Student: The target is a PadR family transcriptional regulator from a Candidatus Woesearchaeota archaeon: MNPVFDYINKMREDCNMKGFLEFQVLSMIGKRDMCGSEIRVEIGKRKGCIPSPGTVYPVLKDLNEKGLIKETKTSGKEKKYSITQKGRKELLRNKRIFLTMFKEIVS

The starting nanobody, numbered sequentially like the target, is: QVQLVESGGGLVQPRGSLRLSCAASGFTSDFLFMSWYRQAPGKEREMVSTILAVGGITNYSDSVKGRFTISRDNAKNTVYLHMNSLKPEDTAVYYCNAMSPSAFPWGQGTQVTVSS

This is the structural model for those sequences.
């Protein structure tokens, strides 16, 4: 049993890793403007994690309320989001947090 | 649109060595770690080794520890798997994978065959 490999596989397969989903959503929006359905499709392509609308839309609401993303333009019936400058700073912080946690698990 | 391409596989005699390469192209700045997996015929894909994108910390499965070394060349966006003391049970297709919050790209795989 390798606890490092178990942790990595959990990150790939488990949509219920609380802080990681916010990091995923923010990172995707940072690459291009996206709506909730596009985010679910993109995560679902990885087969290990298919978050429900009941999971993704509260994350978008929270990120928007924190000023990390902003609404830009409606795509059909669904709002599209852009990352803000504050959101880009938060991405860098999240990357450091997850790498630090991984380093602690390995050590 | 991140792509990973493995190379360096081939036929090798027992106790021989090979170096596998995984070249990454596209947006790689959000990679957290890169890993090598392998899949032997009739078996499930298993992780062999992993390396953090920053700091160079590595980890290995028990079956390869002491024989395989993972390393990274940041300038080339390439990860290597140096395989020494190869055994017939190392025969498999070896896959490269990267983990990021936005993408989980896989390579196409490279065949390693260790003759008996």
């Amino acid at each position: 049993m390798n606890p490092v490999f178990d942790y990595i596989n959990k990150m790939r397969e488990d949509c219920n890793m609380k802080g990681f989903l916010e990091f995923q959503v923010l990172s995707m929006i940072g690459k291009r403007d996206m709506c909730g359905s596009e985010i679910r499709v993109e995560i679902g392509k990885r087969k290990g994690c298919i978050p429900s609308p009941g999971t993704v839309y509260p994350v978008l609401k929270d990120l928007n309320e924190k000023g990390l993303i902003k609404e830009t333009k409606t795509s059909g019936k669904e709002k599209k989001y852009s990352i803000t400058q504050k959101g880009r700073k938060e991405l860098l912080r999240n990357k450091r947090i997850f790498l630090t946690m991984f380093k602690e698990i390995v050590s | 649109q991140v792509q990973l391409v493995e190379s360096g596989g081939g036929l090798v005699q027992p106790r021989g060595s090979l170096r596998l390469s995984c070249a990454a192209s596209g947006f790689t700045s959000d990679f957290l770690f890169m890993s090598w997996y392998r899949q032997a015929p009739g078996k499930e894909r298993e992780m062999v080794s992993t390396i953090l994108a920053v700091g160079g910390i590595t980890n290995y499965s028990d079956s390869v520890k002491g024989r395989f070394t993972i390393s990274r060349d940041n300038a080339k966006n390439t990860v290597y798997l140096h395989m020494n003391s190869l055994k017939p049970e190392d025969t498999a297709v070896y896959y490269c994978n990267a983990m990021s919050p936005s993408a989980f790209p896989w390579g196409q795989g490279t065949q390693v065959t260790v003759s008996s």

Where do they meet?

Tutor: On a mostly helical target surface, where hydrophobic Phe5, Ile8, Met11, Phe23, Leu99 and Phe102 lie alongside basic Arg12, Lys31, Arg46 and Lys95. All three nanobody CDRs and some framework take part. The structures and binding outcomes here are computed predictions, not measurements. Each design edits the template, the best nanobody so far.

Student: In CDR1, Ser29's backbone hydrogen-bonds to target Lys95. Is binding better after p.Ser29Ile?

Tutor: No, it's predicted to be worse, and no reliable pose emerges. A bulky, branched side chain may disturb the loop that makes this bond.

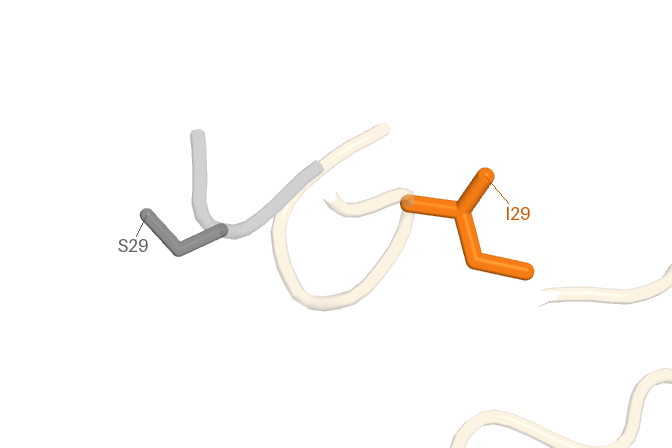
p.Ser29Ile on the earlier pose, with the old side chain gray and the new orange; target residues, blue in close-ups, are too distant to appear. In every panel, a dashed line is a polar contact in that particular model; the text follows the consensus of the predictions, so the two can differ.

Student: Nearby Phe31 only grazes target Lys95. Summarise the consequence of p.Phe31Ile.

Tutor: Reduced predicted binding, with an uncertain pose. So faint a contact doesn't explain the loss.

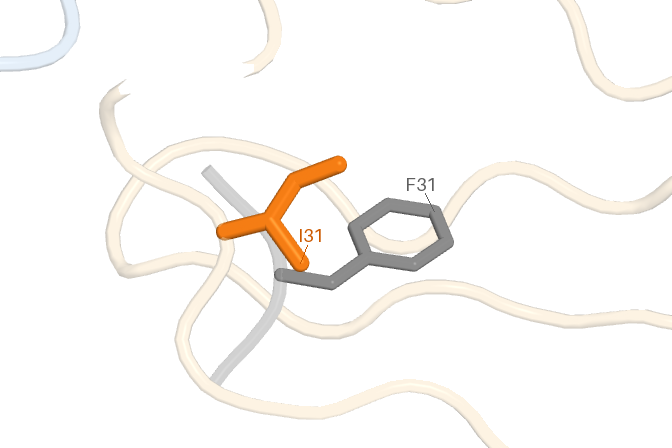
p.Phe31Ile, with no target residue near enough to draw.

Student: Gly55 in CDR2 has no steady partner, while Met99 in CDR3 packs against target Met11 and Arg12. Is p.Gly55Leu+p.Met99Val deleterious?

Tutor: Yes, in the prediction. There is no dependable pose, and neither edit can be singled out.

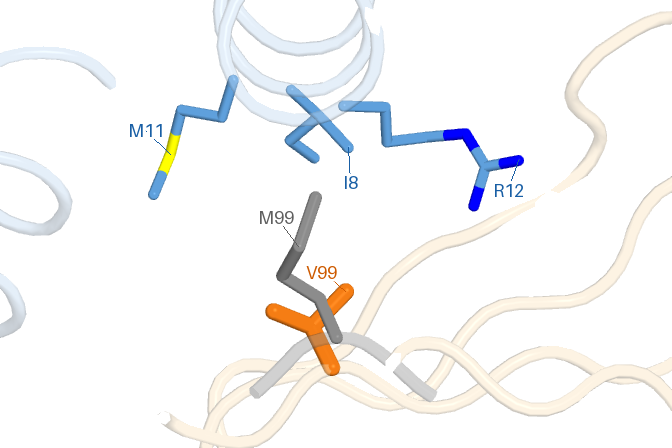
p.Met99Val on the earlier pose, beside target Ile8, Met11 and Arg12.

Student: Val54 in CDR2 rests on target Leu99, Gly55 has no partner, and Ala103 in CDR3 brushes target Arg46. Gain, loss or no change from p.Val54Glu+p.Gly55Leu+p.Ala103Gly?

Tutor: A predicted gain, making this the template. Glu54 forms a salt bridge with target Lys95, Leu55 packs on Leu99 and Lys103, and Gly103 still brushes Arg46. Pairing a charge while keeping Leu99 covered plausibly outweighs losing the bridge from nanobody Asp30 to target Lys31, though no edit is isolated.

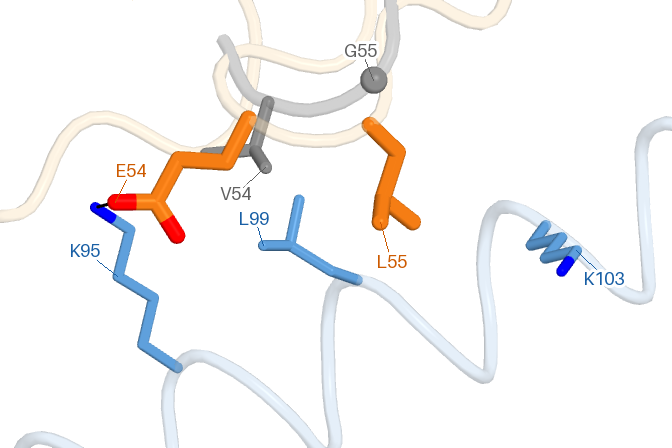
p.Val54Glu and p.Gly55Leu with target Lys95, Leu99 and Lys103.

Student: Asn59 in CDR2 hydrogen-bonds to target Asn2 and touches Val4. Ser102 in CDR3 meets target Lys31 and bonds through its backbone to Arg46. Is binding better after p.Asn59Phe+p.Ser102Thr?

Tutor: It's predicted to be far worse, with no trustworthy pose. Phenylalanine cannot make asparagine's side-chain hydrogen bonds, but threonine may share the blame.

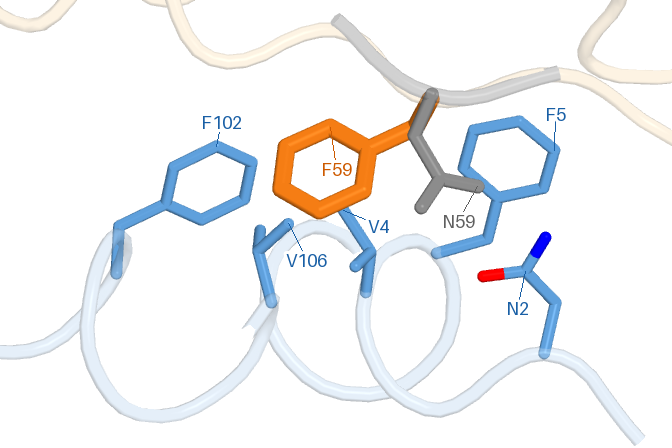
p.Asn59Phe on the earlier pose, near target Asn2, Val4 and Phe5.

Student: Met99 still lies against target Met11 and Arg12. What is the consequence of p.Met99Val alone?

Tutor: Enhanced predicted binding, so the template takes it. Val99 keeps the Met11 contact, and framework Tyr37 gains a hydrogen bond to target Arg12, perhaps because valine leaves room. Leu55 and Val99 lost together on the starting design, so the surrounding sequence seems to matter.

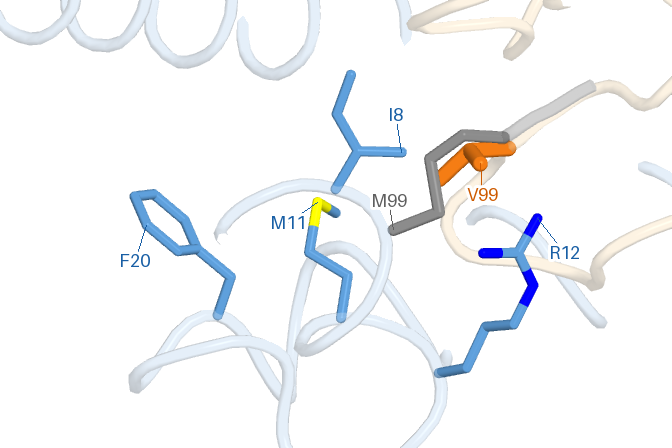
p.Met99Val with target Ile8, Met11, Arg12 and Phe20.

Student: Ser100 in CDR3 hardly reaches target Arg46. Is p.Ser100Val deleterious?

Tutor: Severely, by prediction, leaving the pose unresolved. Contacts don't explain it; serine may help shape the loop.

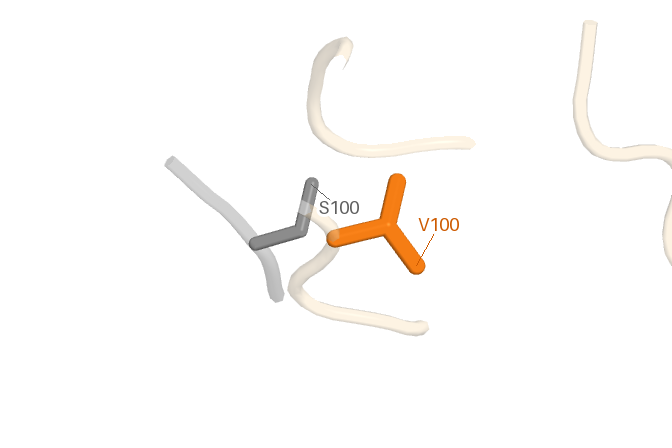
p.Ser100Val on the earlier pose, with no target residue in range.

Student: Phe27 in CDR1 packs on target Gly30 and Lys31, and Glu54 pairs with Lys95. Pro101 in CDR3 sits against target Met17, Phe23, Gln24 and Ser27, with a backbone bond to Arg46. Gain, loss or no change from p.Phe27Asp+p.Glu54Tyr+p.Pro101Gln?

Tutor: A large predicted loss, without a credible pose. An aromatic ring, a charge pair and proline's rigidity vanish together, and any could matter.

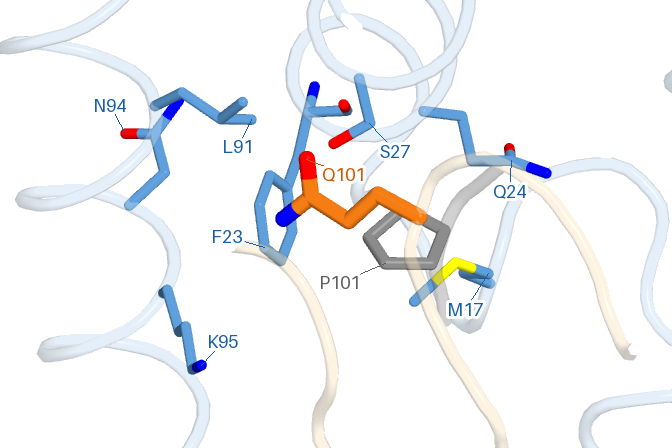
p.Pro101Gln on the earlier pose, near target Met17, Phe23, Gln24 and Ser27.

Student: Leu52 in CDR2 touches target Leu99 and Phe102. Ser102 lies along target Ser27, Met28 and Lys31, its backbone bonding to Lys31. Is binding better after p.Leu52Ala+p.Ser102Leu?

Tutor: Better, yes, as modelled, and both join the template. Ala52 retains target Phe102. Leu102 keeps serine's packing partners, while its backbone now bonds to Arg46. Leucine probably covers Met28 and the hydrocarbon stem of Lys31 more fully, though Ala52 may contribute.

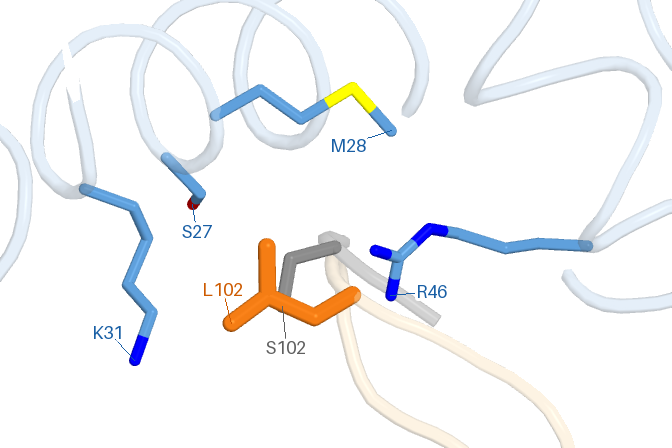
p.Ser102Leu with target Ser27, Met28, Lys31 and Arg46.

Student: Pro101 packs on target Phe23, Gln24 and Ser27, with a backbone bond to Gln24, and Gly103 skims Arg46. Summarise the effect of p.Pro101Gln+p.Gly103Gln.

Tutor: Greatly reduced predicted binding, and no settled pose. Both designs with Gln101 fare badly, suggesting proline braces CDR3, although it is never changed alone.

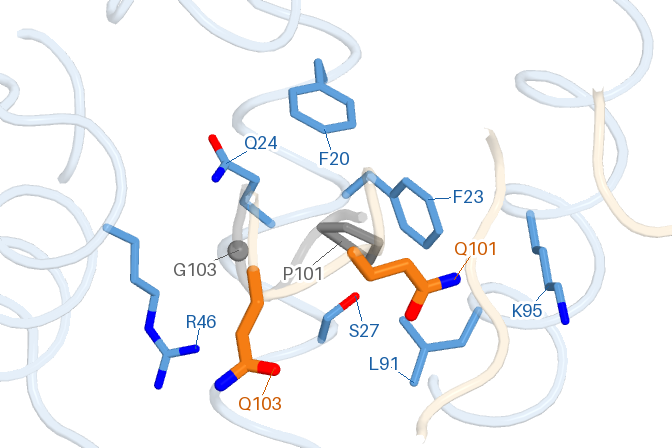
p.Pro101Gln and p.Gly103Gln on the earlier pose, near target Phe23, Gln24 and Arg46.

Student: Thr50 in CDR2 contacts target Phe5, Ile8 and Phe102, while Ser100 grazes Phe20. Is p.Thr50Glu+p.Ser100Asp deleterious?

Tutor: Yes, strongly so in the model, which yields no firm pose. Burying glutamate among hydrophobic residues is probably costly, but replacing Ser100 has also hurt by itself.

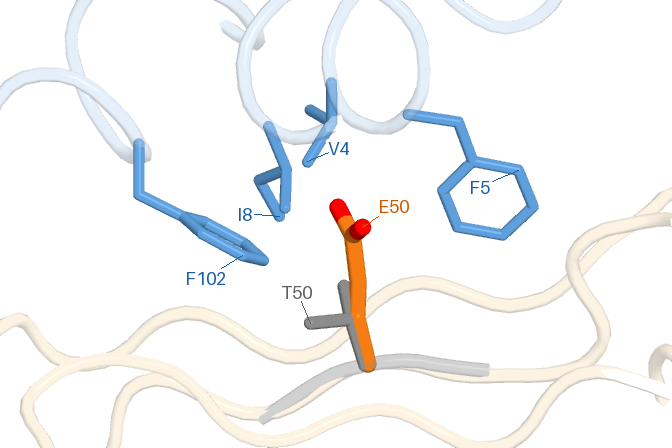
p.Thr50Glu on the earlier pose, among target Val4, Phe5, Ile8 and Phe102.

Student: Phe31 brushes target Lys95, and Ala53 in CDR2 brushes Leu99. Gain, loss or no change from p.Phe31Ile+p.Ala53Ile?

Tutor: A computed gain, and the template carries both. Neither isoleucine steadily touches the target, but nanobody Phe33 gains packing on Leu99, and Glu54 on Lys95. The effect may be indirect, through loop shape. Ile31 alone hurt the starting design, so context matters again.

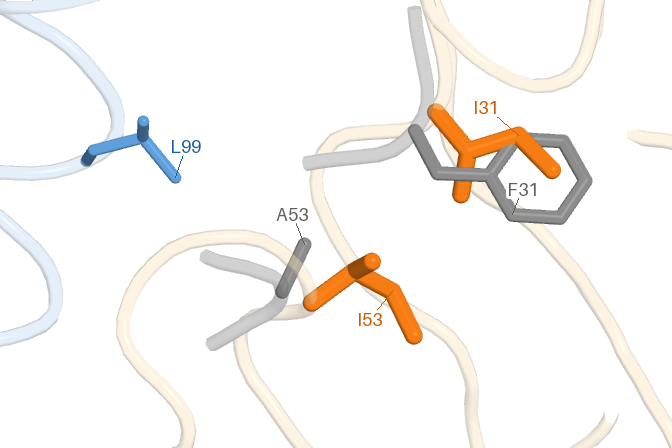
p.Phe31Ile and p.Ala53Ile with target Leu99.

Student: Phe33 in CDR1 spans target Tyr7, Ile8, Met11, Leu99 and Phe102. Ser29 bonds to target Lys95, and Leu55 covers Leu99. Is binding better after p.Ser29Thr+p.Phe33Trp+p.Leu55Phe?

Tutor: No, the prediction is much worse. The pose shifts: Thr29 moves to target Ser27 and Met28, Phe55 meets Leu92, Arg96 and Leu99, and Trp33 keeps only Leu99 and Phe102. Nanobody Tyr37 loses its bonds to target Asn9 and Arg12. The larger rings may not fit the original arrangement.

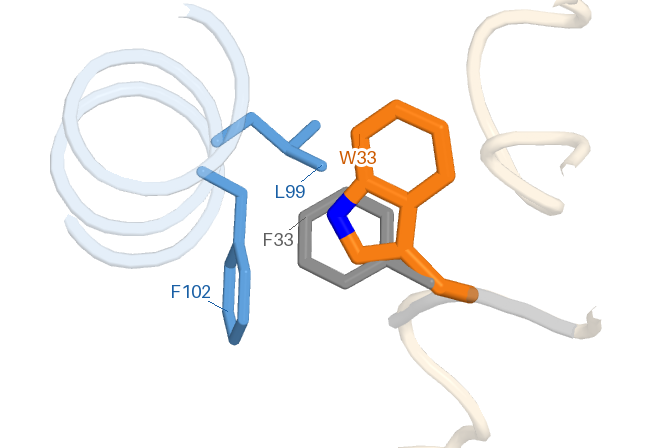
p.Phe33Trp by target Leu99 and Phe102, with the old binder laid onto the new pose.

Student: Phe33 has those same template contacts, Thr50 touches target Phe5 and Phe102, and Phe104 in CDR3 lies against target Arg12, Phe20, Arg46 and Lys47. What follows from p.Phe33Leu+p.Thr50Phe+p.Phe104Ile?

Tutor: Sharply reduced predicted binding, in a different pose. Leu33 keeps only target Phe102, Phe50 meets Phe102 and Lys103, and Ile104 lands on Phe5 and Ile8. An aromatic face suits basic neighbours, so losing the ring at 104 may be part of the cost.

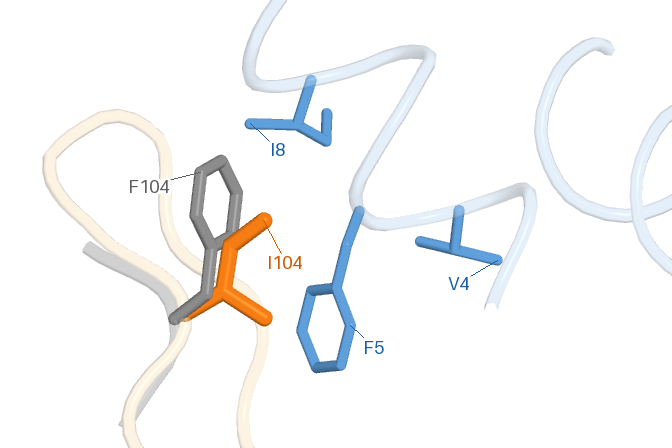
p.Phe104Ile by target Val4, Phe5 and Ile8, with the old binder laid onto the new pose.

Student: Ser29 has its backbone bond to target Lys95, and Ser35, also in CDR1, just reaches Ile8. Is p.Ser29Val+p.Ser35Trp deleterious?

Tutor: Heavily, the prediction says, with no convincing pose. Tryptophan may crowd the interface, and valine is branched near the backbone, like the unfavorable isoleucine and threonine at 29.

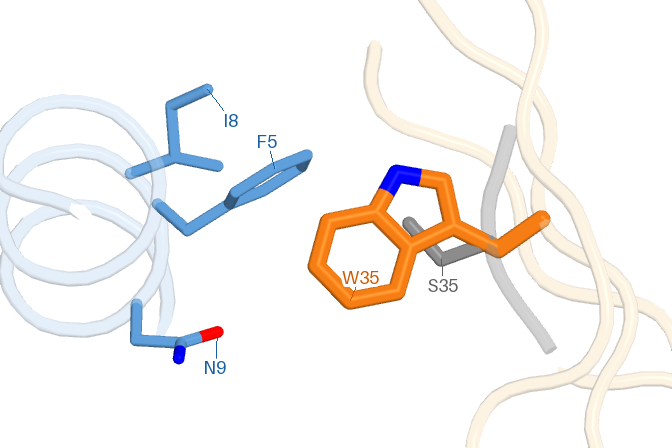
p.Ser35Trp with target Phe5, Ile8 and Asn9.

Student: Besides Ser29's bond, Thr58 in CDR2 skims target Val106 and Val99 touches Met11. Gain, loss or no change from p.Ser29Asp+p.Thr58Pro+p.Val99Met?

Tutor: Essentially no predicted change, so the template stays. Asp29 preserves the Lys95 bond and Pro58 has no steady partner. Met99 reaches target Ile8, Met11, Arg12 and Phe20, but nanobody Phe33 loses Leu99 and Trp106 loses Arg12. These changes may cancel.

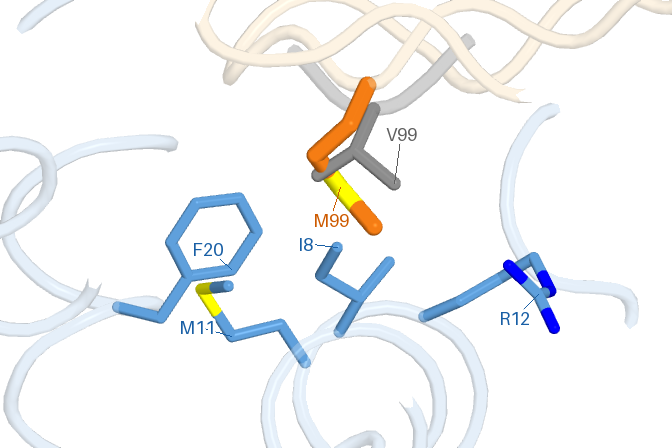
p.Val99Met with target Ile8, Met11, Arg12 and Phe20.

Student: Phe33 bridges target Tyr7, Ile8 and Met11 to Leu99 and Phe102. Is binding better after p.Phe33Met?

Tutor: No, predicted binding is far worse. Met33 holds only Leu99 and Phe102. As tryptophan and leucine also lose Tyr7, Ile8 and Met11 in their designs, phenylalanine's shape seems to matter beyond its hydrophobicity.

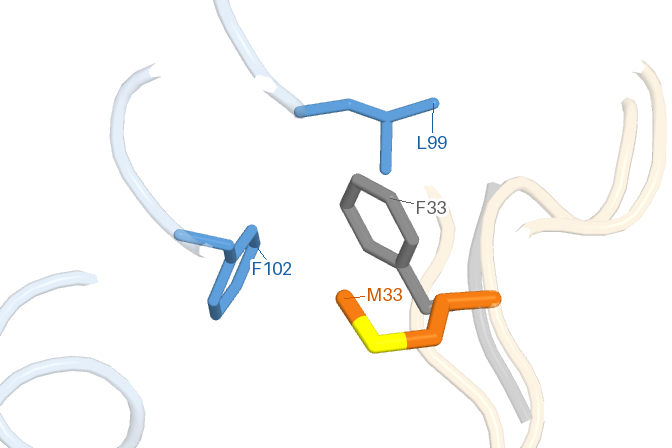
p.Phe33Met by target Leu99 and Phe102, with the old binder laid onto the new pose.

Student: Which design is best overall?

Tutor: The one carrying p.Phe31Ile+p.Leu52Ala+p.Ala53Ile+p.Val54Glu+p.Gly55Leu+p.Met99Val+p.Ser102Leu+p.Ala103Gly. Its modelled interface is confident, and its predicted binding is far better than at the start: QVQLVESGGGLVQPRGSLRLSCAASGFTSDILFMSWYRQAPGKEREMVSTIAIELGITNYSDSVKGRFTISRDNAKNTVYLHMNSLKPEDTAVYYCNAVSPLGFPWGQGTQVTVSS

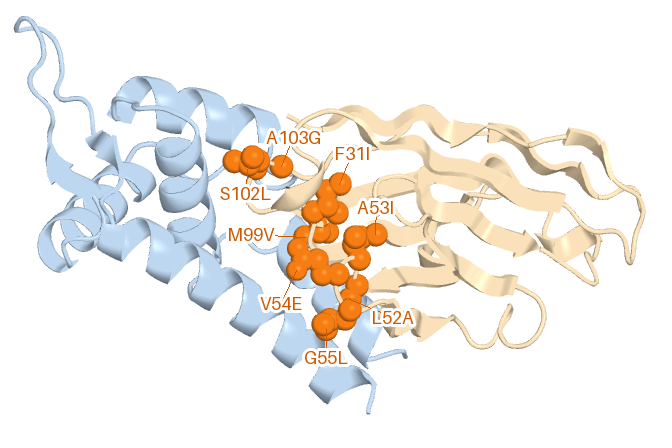
The final complex, target pale blue and binder pale orange, with changed side chains as orange spheres.

Student: What does this target want from a binder?

Tutor: The predictions favor phenylalanine at nanobody position 33, spanning the hydrophobic patch, with compact Thr50 and Val99 against the same surface. Around it they favor an acid at 54 for target Lys95, leucines at 55 and 102 for target Leu99 and Met28, Pro101 against target Phe23 and Phe104 among the basic residues. Polar Tyr37 and Asn59 supply hydrogen bonds. Much of this rests on combined edits.

They favor keeping Ser100, and avoiding isoleucine, valine or threonine at 29, glutamate or a ring at 50, and tryptophan at 35. Even positions with little contact can sway predicted binding, so judge each edit in the sequence that carries it.